The starting design is an antibody Fv modelled against ferredoxin:thioredoxin reductase from Spirochaetota. It lies across one target helix and the loop that follows, with CDR-H3 reaching both.

Target sequence: MTDRTEEQTNQFIRKVAEKRGWVPNPDAAFVESLAEGLTVNVNRYGYYLCPCRDGEGNRSDDTDIVCPCAYAAQDIREYGQCFCGLFLSPEKGRDNPEVAQIPERRYRQS

Starting design: VH: QVHLVQSGSELKKPGASVKVSCKASGYTDTKYFFKWVRQAPGQGLEWMGWIYMSTGTPAYAQGFTGRFVFSLDTSVDTAFLEISSLKTEDTGIYYCATIRTRYEDDSAPSPFARLVWGRGTLVTVSS VL: QSVLTQPPSASGTPGQSVNISCSGSSSNIRTGNVYWYQQLPGTAPKLLIYRKGKRGSGVPDRFSGSKSDTSASLAISGLRSEDEADYYCATFAFGRSSLLFGGGTKLTVL

Modelled complex:
Amino acid sequence: MTDRTEEQTNQFIRKVAEKRGWVPNPDAAFVESLAEGLTVNVNRYGYYLCPCRDGEGNRSDDTDIVCPCAYAAQDIREYGQCFCGLFLSPEKGRDNPEVAQIPERRYRQS
Amino acid sequence: QVHLVQSGSELKKPGASVKVSCKASGYTDTKYFFKWVRQAPGQGLEWMGWIYMSTGTPAYAQGFTGRFVFSLDTSVDTAFLEISSLKTEDTGIYYCATIRTRYEDDSAPSPFARLVWGRGTLVTVSS
Amino acid sequence: QSVLTQPPSASGTPGQSVNISCSGSSSNIRTGNVYWYQQLPGTAPKLLIYRKGKRGSGVPDRFSGSKSDTSASLAISGLRSEDEADYYCATFAFGRSSLLFGGGTKLTVL
């Protein structure tokens, strides 16, 4: 199969944001770097594995961290951003788009 | 697999300029970035910033927004770091790094944790 | 910003064990992955340890990593003269799609 392009990854990012009511991070250079990481991952593993996390390299073990990760909606509600900082709430995108490290929600036992 | 070949050591006097090159060879792609890292003698690694190959747009870390210029020659897949008005404190090894697009193993760290690195260019600034 | 503190040097004799510490904060080590890199003289850094103490490809099992709260440790057992190198801990620098390295530890094998 033909490798995915970064432009296809950019289209994916825009479609996810539109569908979920999120906005991509307005820092274009940052989004470009994350899109490159996503593109490398989809071409290596066959799915958009989160580039800001370490995976197992197979879909069954990585399902929860395939972009958008299973934690993104709750992280965006609580912090205004997802773990990677790729997607923001519309409010954070307008008012305070700087991203930071947020607590890892993966592996919480509660 | 991408390989990064850096230019040779430089010996300069304060006030001079230097231009370090980083050529991507082997399995290349016009869409990857070049990151630049400084390592002063006996010090750790310090990210200077990066430049995206397809747009030529640089981004500089704080402290590197003055005398440091990233540039490209996309016709030969080469990135450049230029340092003007050299100071003795600029002495160090300058690395370029980029994203790895091919792997021969089954480990799956973040692609940003397992970059391809050049061997580094020693820049010595001495009176 | 986030600072990772390592002892500037460590030493051991062949066959012994050594630990190299890395002190961080709640915003980096506690909530994120800790990476360890080996930099042999005249070479670029090589990944040793990533998430949950997993070893990079080709890294012998005498290298192990652990973390507790805001601190991480690299342990090297069965120390060999070829282990003489600089060792760096690192965490992910959010907003830059890159790692933030500690100051490094020069390991001497006597």

All structures here are computed, and each effect reported rests on how a structure prediction model rates the interface, with nothing measured. Binder residues are marked HC (heavy chain) or LC (light chain) and numbered sequentially along each chain; unmarked residues belong to the target.

At the centre, HC Pro111 and HC Phe112 lie between the helix and Pro51. HC Tyr52 meets Glu32 near one end of the helix, and HC Tyr103 meets Arg44 near the other. The light chain gathers around the loop's acidic Asp54 and Glu56. Each variant is compared with its parent, the best design up to that point.

The first variant combines HC p.Tyr103Trp with HC p.Asp106Tyr. The tyrosine rests against Arg44, while the aspartate grazes Arg44 and Glu56. The calculation strongly disfavors the pair and yields no reliable binding mode. Two larger aromatic side chains may be hard to accommodate beside Arg44.

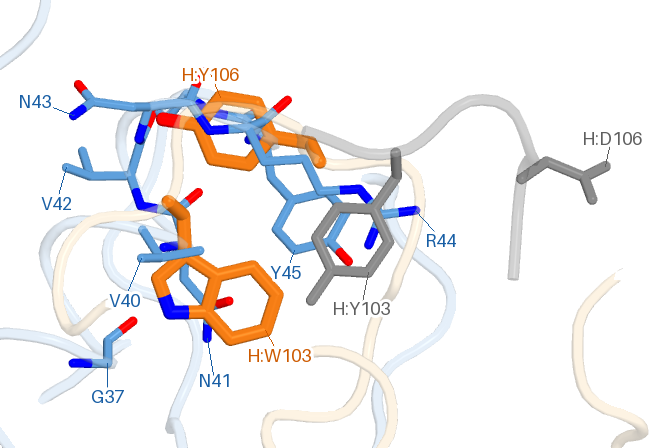
HC p.Tyr103Trp and HC p.Asp106Tyr are overlaid on the parent's pose near Val40, Arg44 and Tyr45, with old side chains gray, new ones orange and target residues blue. These views use one predicted model apiece and draw its polar contacts as dashes; the description keeps to bonds found in a majority of the models.

HC p.Pro111Glu replaces the proline nestled against Gly37, Asn41 and Pro51, and LC p.Gly95Leu replaces a glycine that skims Phe30 and Val99. By the model, this variant is far less likely to bind, and its placement is uncertain. A carboxylate probably suits the proline's snug site poorly, though the added leucine could also interfere.

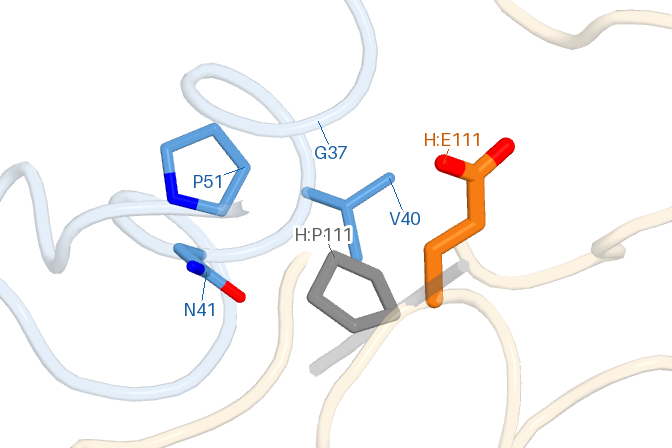
HC p.Pro111Glu is overlaid on the parent's pose beside Gly37, Val40, Asn41 and Pro51.

HC p.Tyr103Glu and HC p.Phe112Leu remove two rings, the first lying on Arg44 and the second on Leu34 and Pro51. The result is a much poorer predicted binder with no dependable pose. Glutamate could in principle pair with arginine, but any such attraction apparently fails to offset the lost aromatic packing.

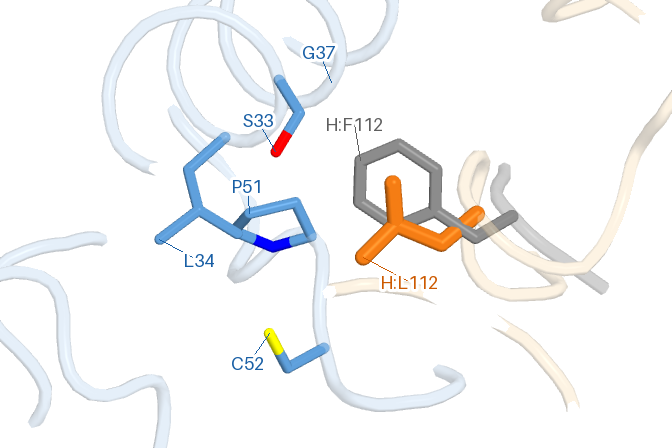
HC p.Phe112Leu is shown with Ser33, Leu34, Gly37, Pro51 and Cys52.

HC p.Tyr103Arg changes the same partner of Arg44, together with LC p.Ser97Arg at a serine hydrogen-bonded to Ser33. The combination is predicted to be deleterious. HC Arg103 lies against Arg44 and Tyr45 and bonds to the Gly57 backbone. LC Arg97 touches Ser33 without the hydrogen bond, and HC Trp50 loses its contact with Ser33. Those losses, or a positive charge placed beside Arg44, may outweigh the gains.

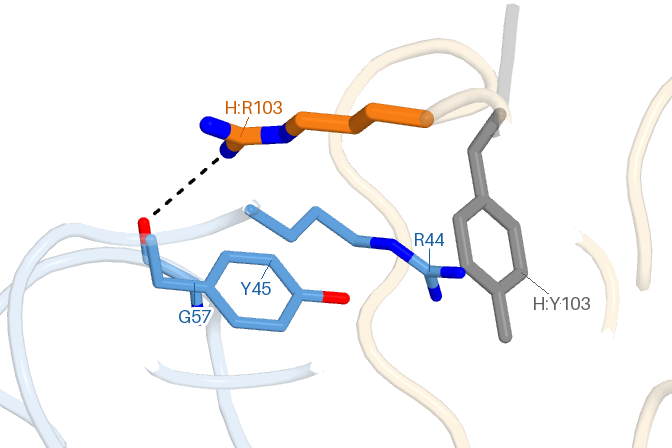
HC p.Tyr103Arg is shown with Arg44, Tyr45 and Gly57.

In the next variant, HC p.Thr55Ile alters a residue at the fringe of Glu32, and HC p.Phe112Gly removes the side chain resting on Leu34 and Pro51. It is heavily disfavored by the calculation, and no convincing complex emerges. Glycine is the likelier cause, since it would leave a central cavity and loosen CDR-H3.

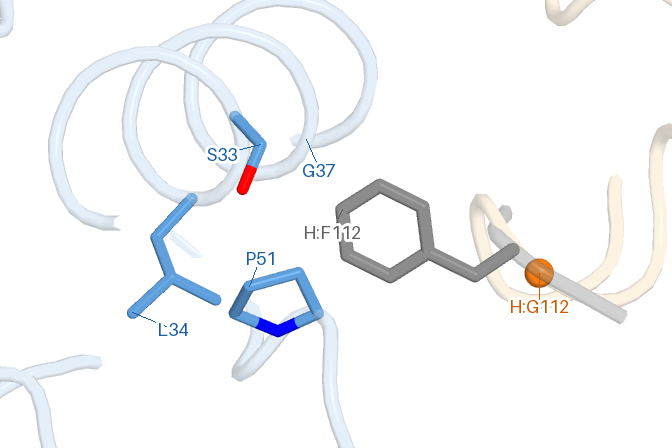
HC p.Phe112Gly is overlaid on the parent's pose near Ser33, Leu34, Gly37 and Pro51.

HC p.Tyr52Asp comes with the framework mutation LC p.Tyr50Lys. The heavy-chain tyrosine contacts Glu32 and hydrogen-bonds to Glu6; the light-chain one lies against Asp54. Binding becomes far less likely by the model, which cannot place the Fv with confidence. An aspartate between two glutamates probably meets repulsion, and both sites give up a ring.

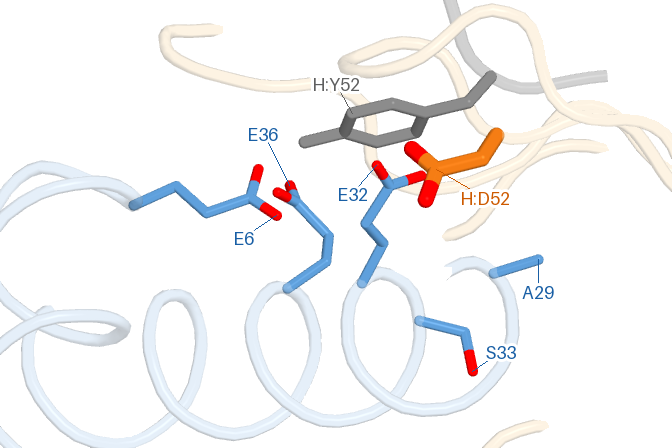
HC p.Tyr52Asp is overlaid on the parent's pose near Glu6, Glu32 and Glu36.

HC p.Pro111Thr revisits the proline against Gly37, Asn41 and Pro51, while LC p.Tyr35Val replaces a tyrosine that both covers Asp54 and hydrogen-bonds to it. The pair is predicted to be severely deleterious, leaving the pose unresolved. Threonine lacks proline's backbone restraint and valine lacks a hydroxyl, so either could be responsible.

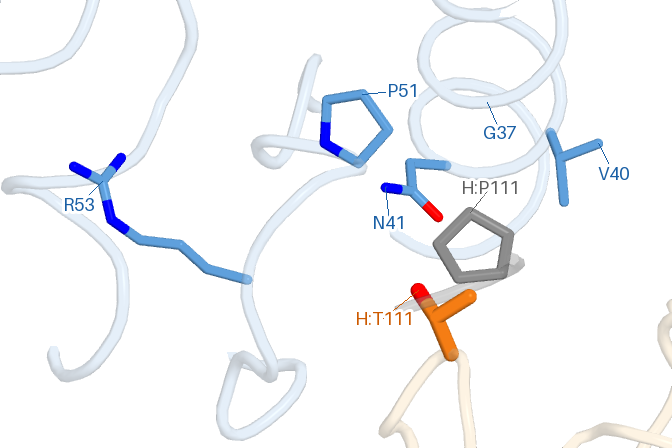
HC p.Pro111Thr is shown with Gly37, Val40, Asn41, Pro51 and Arg53.

HC p.Ser107Gly changes a serine in marginal contact with Arg44 and Tyr45, and LC p.Thr31Phe a threonine hydrogen-bonded to Gln101. This variant is a better predicted binder, and both mutations pass into the new parent. The glycine only brushes Tyr45, Gly55 and Glu56, and the phenylalanine only brushes Glu104. Elsewhere, HC Phe112 gains contact with Ser33 and LC Arg51 bonds to Tyr107, while LC Asn33 loses its bond to Asp54. The benefit may be indirect, perhaps from glycine letting CDR-H3 settle, but neither mutation is tested alone.

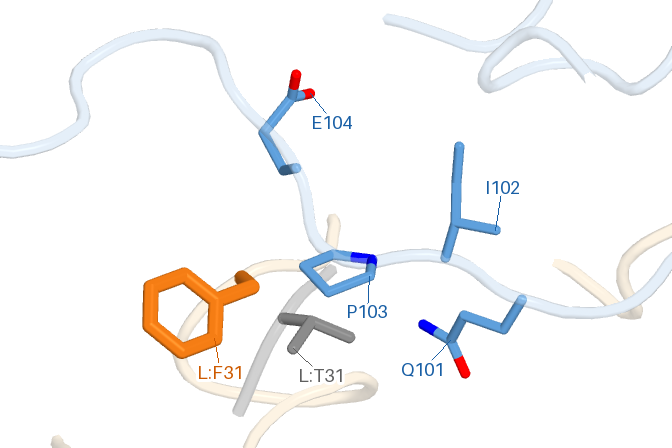
LC p.Thr31Phe is shown with Gln101, Ile102, Pro103 and Glu104.

On this parent, HC p.Lys31Tyr replaces a lysine lying against Glu6, and LC p.Ser98Asn a serine with no lasting target contact. The calculation disfavors the variant. The tyrosine merely grazes Glu36 and the asparagine finds no partner, so losing a positive side chain beside Glu6 may contribute, without necessarily being enough by itself.

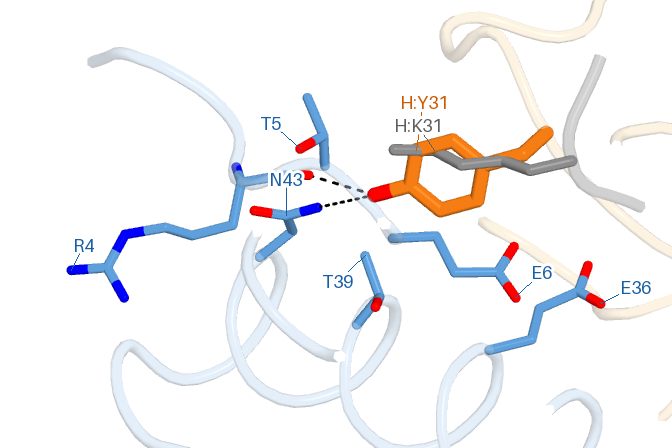
HC p.Lys31Tyr is shown with target residues including Glu6, Glu36 and Thr39.

HC p.Lys31Tyr, again replacing the neighbour of Glu6, is next paired with HC p.Arg102Ser, at an arginine that just reaches Arg44. This is a poorer predicted binder than the parent. Neither new residue keeps a stable target contact, although HC Tyr52 picks up Glu36. Removing two positive charges may be costly against a largely acidic surface.

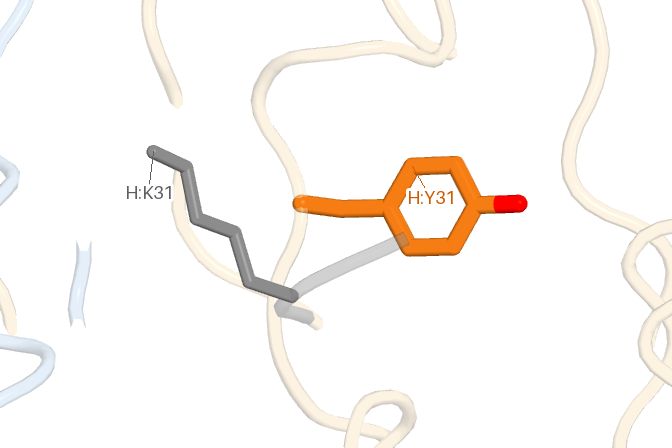
HC p.Lys31Tyr is shown with the parent overlaid on the variant's pose and no target residue near enough to draw.

HC p.Phe33Asn and LC p.Arg51Glu affect both halves of the site. The phenylalanine lies on Glu36 and bonds to it through its backbone. The arginine hydrogen-bonds to Asp54 and Tyr107 and forms a salt bridge with Glu56, though it sits near Arg106. The variant is much less likely to bind, by the model, and has no trustworthy pose. Charge reversal beside Asp54 and Glu56 is a plausible cause, possibly compounded by the lost ring.

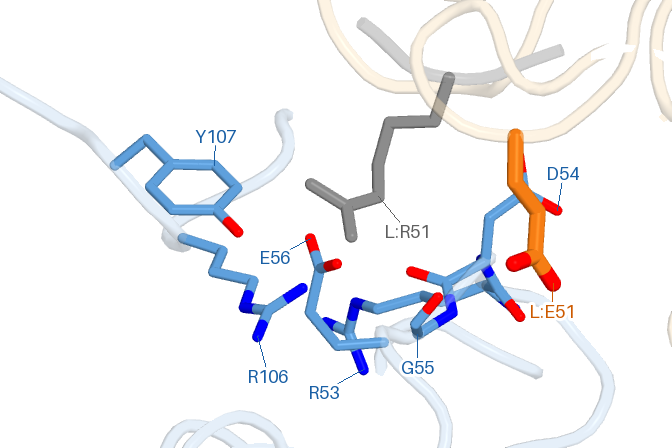
LC p.Arg51Glu is overlaid on the parent's pose near Asp54, Glu56, Arg106 and Tyr107.

Another variant joins HC p.Lys31Tyr, at the Glu6 contact, to HC p.Ser54Lys, at a serine with no regular partner. The change is predicted to be neutral, and the parent is retained. The tyrosine skims Glu6 and Glu36, the lysine stays free of the target, and HC Trp50 gains contact with Ala29. HC Lys31 is thus replaceable in some settings. Of the three variants that remove it, only this one restores the positive charge, which might account for the difference.

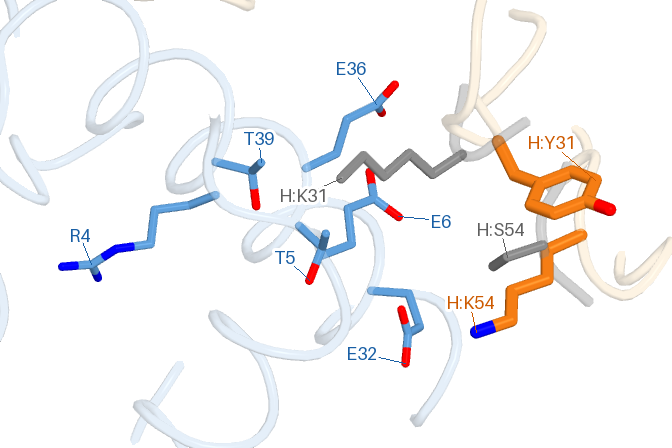
HC p.Lys31Tyr and HC p.Ser54Lys are shown with target residues including Glu6, Glu32 and Glu36.

HC p.Met53Arg and HC p.Ala113Val alter two residues without persistent target contacts. The calculation favors this variant, which becomes the parent. Neither new side chain engages the target, but HC Trp50 and HC Thr57 now meet Ala29, and HC Phe112 reaches Gly37. HC Phe33 loses its packing against Glu36, and LC Arg51 its bond to Tyr107. Direct contacts do not explain the gain; added positive charge or a subtle reshaping of the loops might.

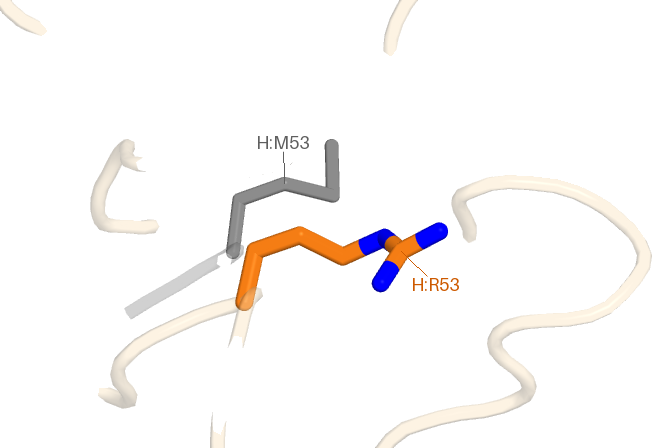
HC p.Met53Arg is shown with no target residue near enough to draw.

HC p.Ile99Val shortens a side chain resting on Glu36. Its companion, HC p.Ser110Gly, replaces a serine that bonds to the Pro51 backbone through its hydroxyl and to Asp54 through its own backbone. Together they are predicted to be deleterious. Valine still meets Glu36, glycine keeps the Asp54 bond, and HC Asp106 gains a salt bridge with Arg44. The missing bond to Pro51 is therefore the most apparent explanation.

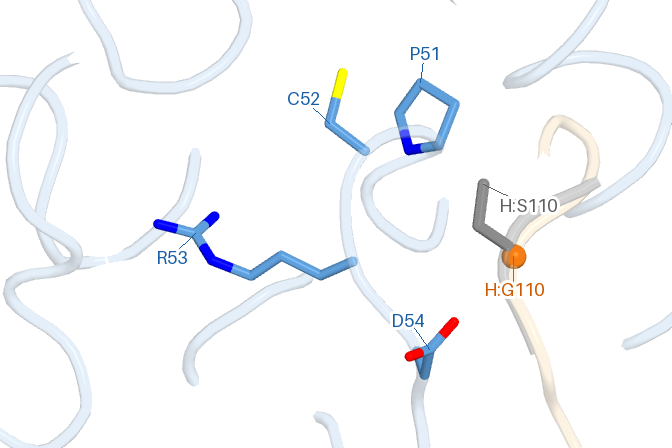
HC p.Ser110Gly is shown with Pro51, Cys52, Arg53 and Asp54.

HC p.Thr101Arg and HC p.Ala108Arg put two arginines into CDR-H3. The threonine lightly touches Val40, while the alanine fits against Tyr45 and Gly55, sharing a backbone hydrogen bond with the latter. The outcome is a far poorer predicted binder, with no well-defined complex. Arginine is probably too large for the alanine's niche, and Arg44 may repel the added charges.

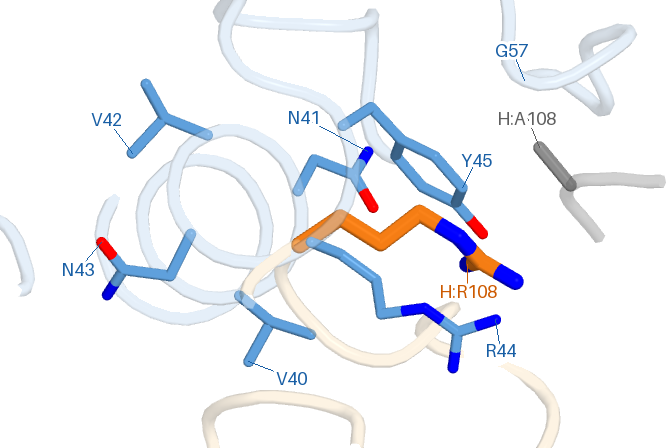
HC p.Ala108Arg is overlaid on the parent's pose near Asn41, Arg44, Tyr45 and Gly57.

HC p.Tyr52Ala removes a ring that now lies on Glu32 and hydrogen-bonds to it, and HC p.Phe112Asp replaces the ring bordered by Ser33, Leu34, Gly37 and Pro51. The pair is strongly disfavored by the calculation, which settles on no credible arrangement. Burying a carboxylate in that mostly nonpolar site would be expected to add to the cost of lost packing.

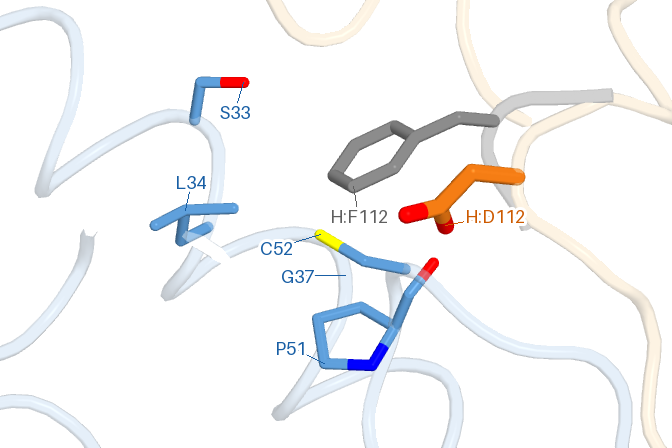
HC p.Phe112Asp is overlaid on the parent's pose near Ser33, Leu34, Gly37, Pro51 and Cys52.

HC p.Ser110Lys and HC p.Phe112Leu change the serine bonded to Pro51 and Asp54 and the phenylalanine between Pro51 and the helix. By the model, the variant is far less likely to bind, and its pose is uncertain. Lysine probably cannot reproduce serine's short-range bond, and leucine may fill the aromatic site incompletely.

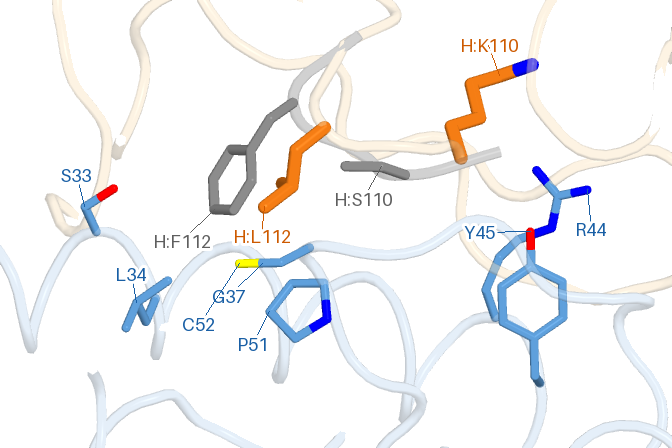
HC p.Phe112Leu and HC p.Ser110Lys are overlaid on the parent's pose near Leu34, Arg44, Tyr45 and Pro51.

The best design overall carries HC p.Met53Arg, HC p.Ser107Gly, HC p.Ala113Val and LC p.Thr31Phe. It is a far better predicted binder than the starting design, and its interface is modelled with confidence.

Final design: VH: QVHLVQSGSELKKPGASVKVSCKASGYTDTKYFFKWVRQAPGQGLEWMGWIYRSTGTPAYAQGFTGRFVFSLDTSVDTAFLEISSLKTEDTGIYYCATIRTRYEDDGAPSPFVRLVWGRGTLVTVSS VL: QSVLTQPPSASGTPGQSVNISCSGSSSNIRFGNVYWYQQLPGTAPKLLIYRKGKRGSGVPDRFSGSKSDTSASLAISGLRSEDEADYYCATFAFGRSSLLFGGGTKLTVL

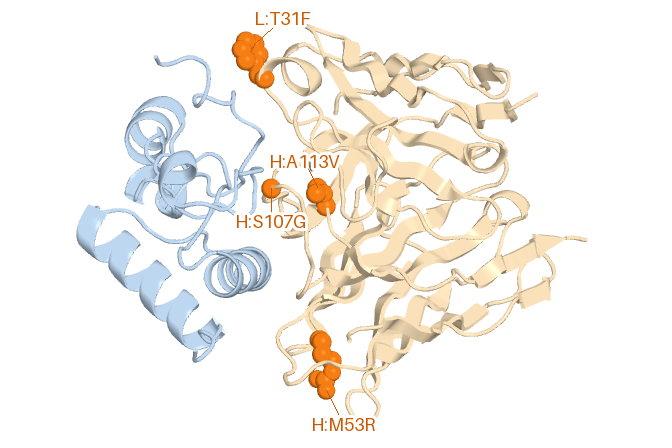
The whole final complex is shown with the target pale blue, the binder pale orange and the side chains that differ from the start as orange spheres.

For this target, the predictions favor a closely fitting CDR-H3: a small residue at HC 108 against Tyr45 and Gly55, a serine hydroxyl at HC 110 for the Pro51 backbone, proline at HC 111, and phenylalanine at HC 112 between Leu34 and Pro51. They also favor tyrosines at HC 52 and HC 103, facing Glu32 and Arg44. Around Asp54 and Glu56, the preferred designs keep tyrosines at LC 35 and LC 50 and positive side chains at LC 51 and LC 54. Because all mutations come in pairs, each single-position preference is an inference.

The predictions argue against acidic residues facing the target's carboxylates or entering the nonpolar centre, bulky residues in the tight CDR-H3 positions, extra positive charge beside Arg44, and removal of the contacting rings. They favor keeping this core intact and seeking gains at peripheral or non-contacting positions around it.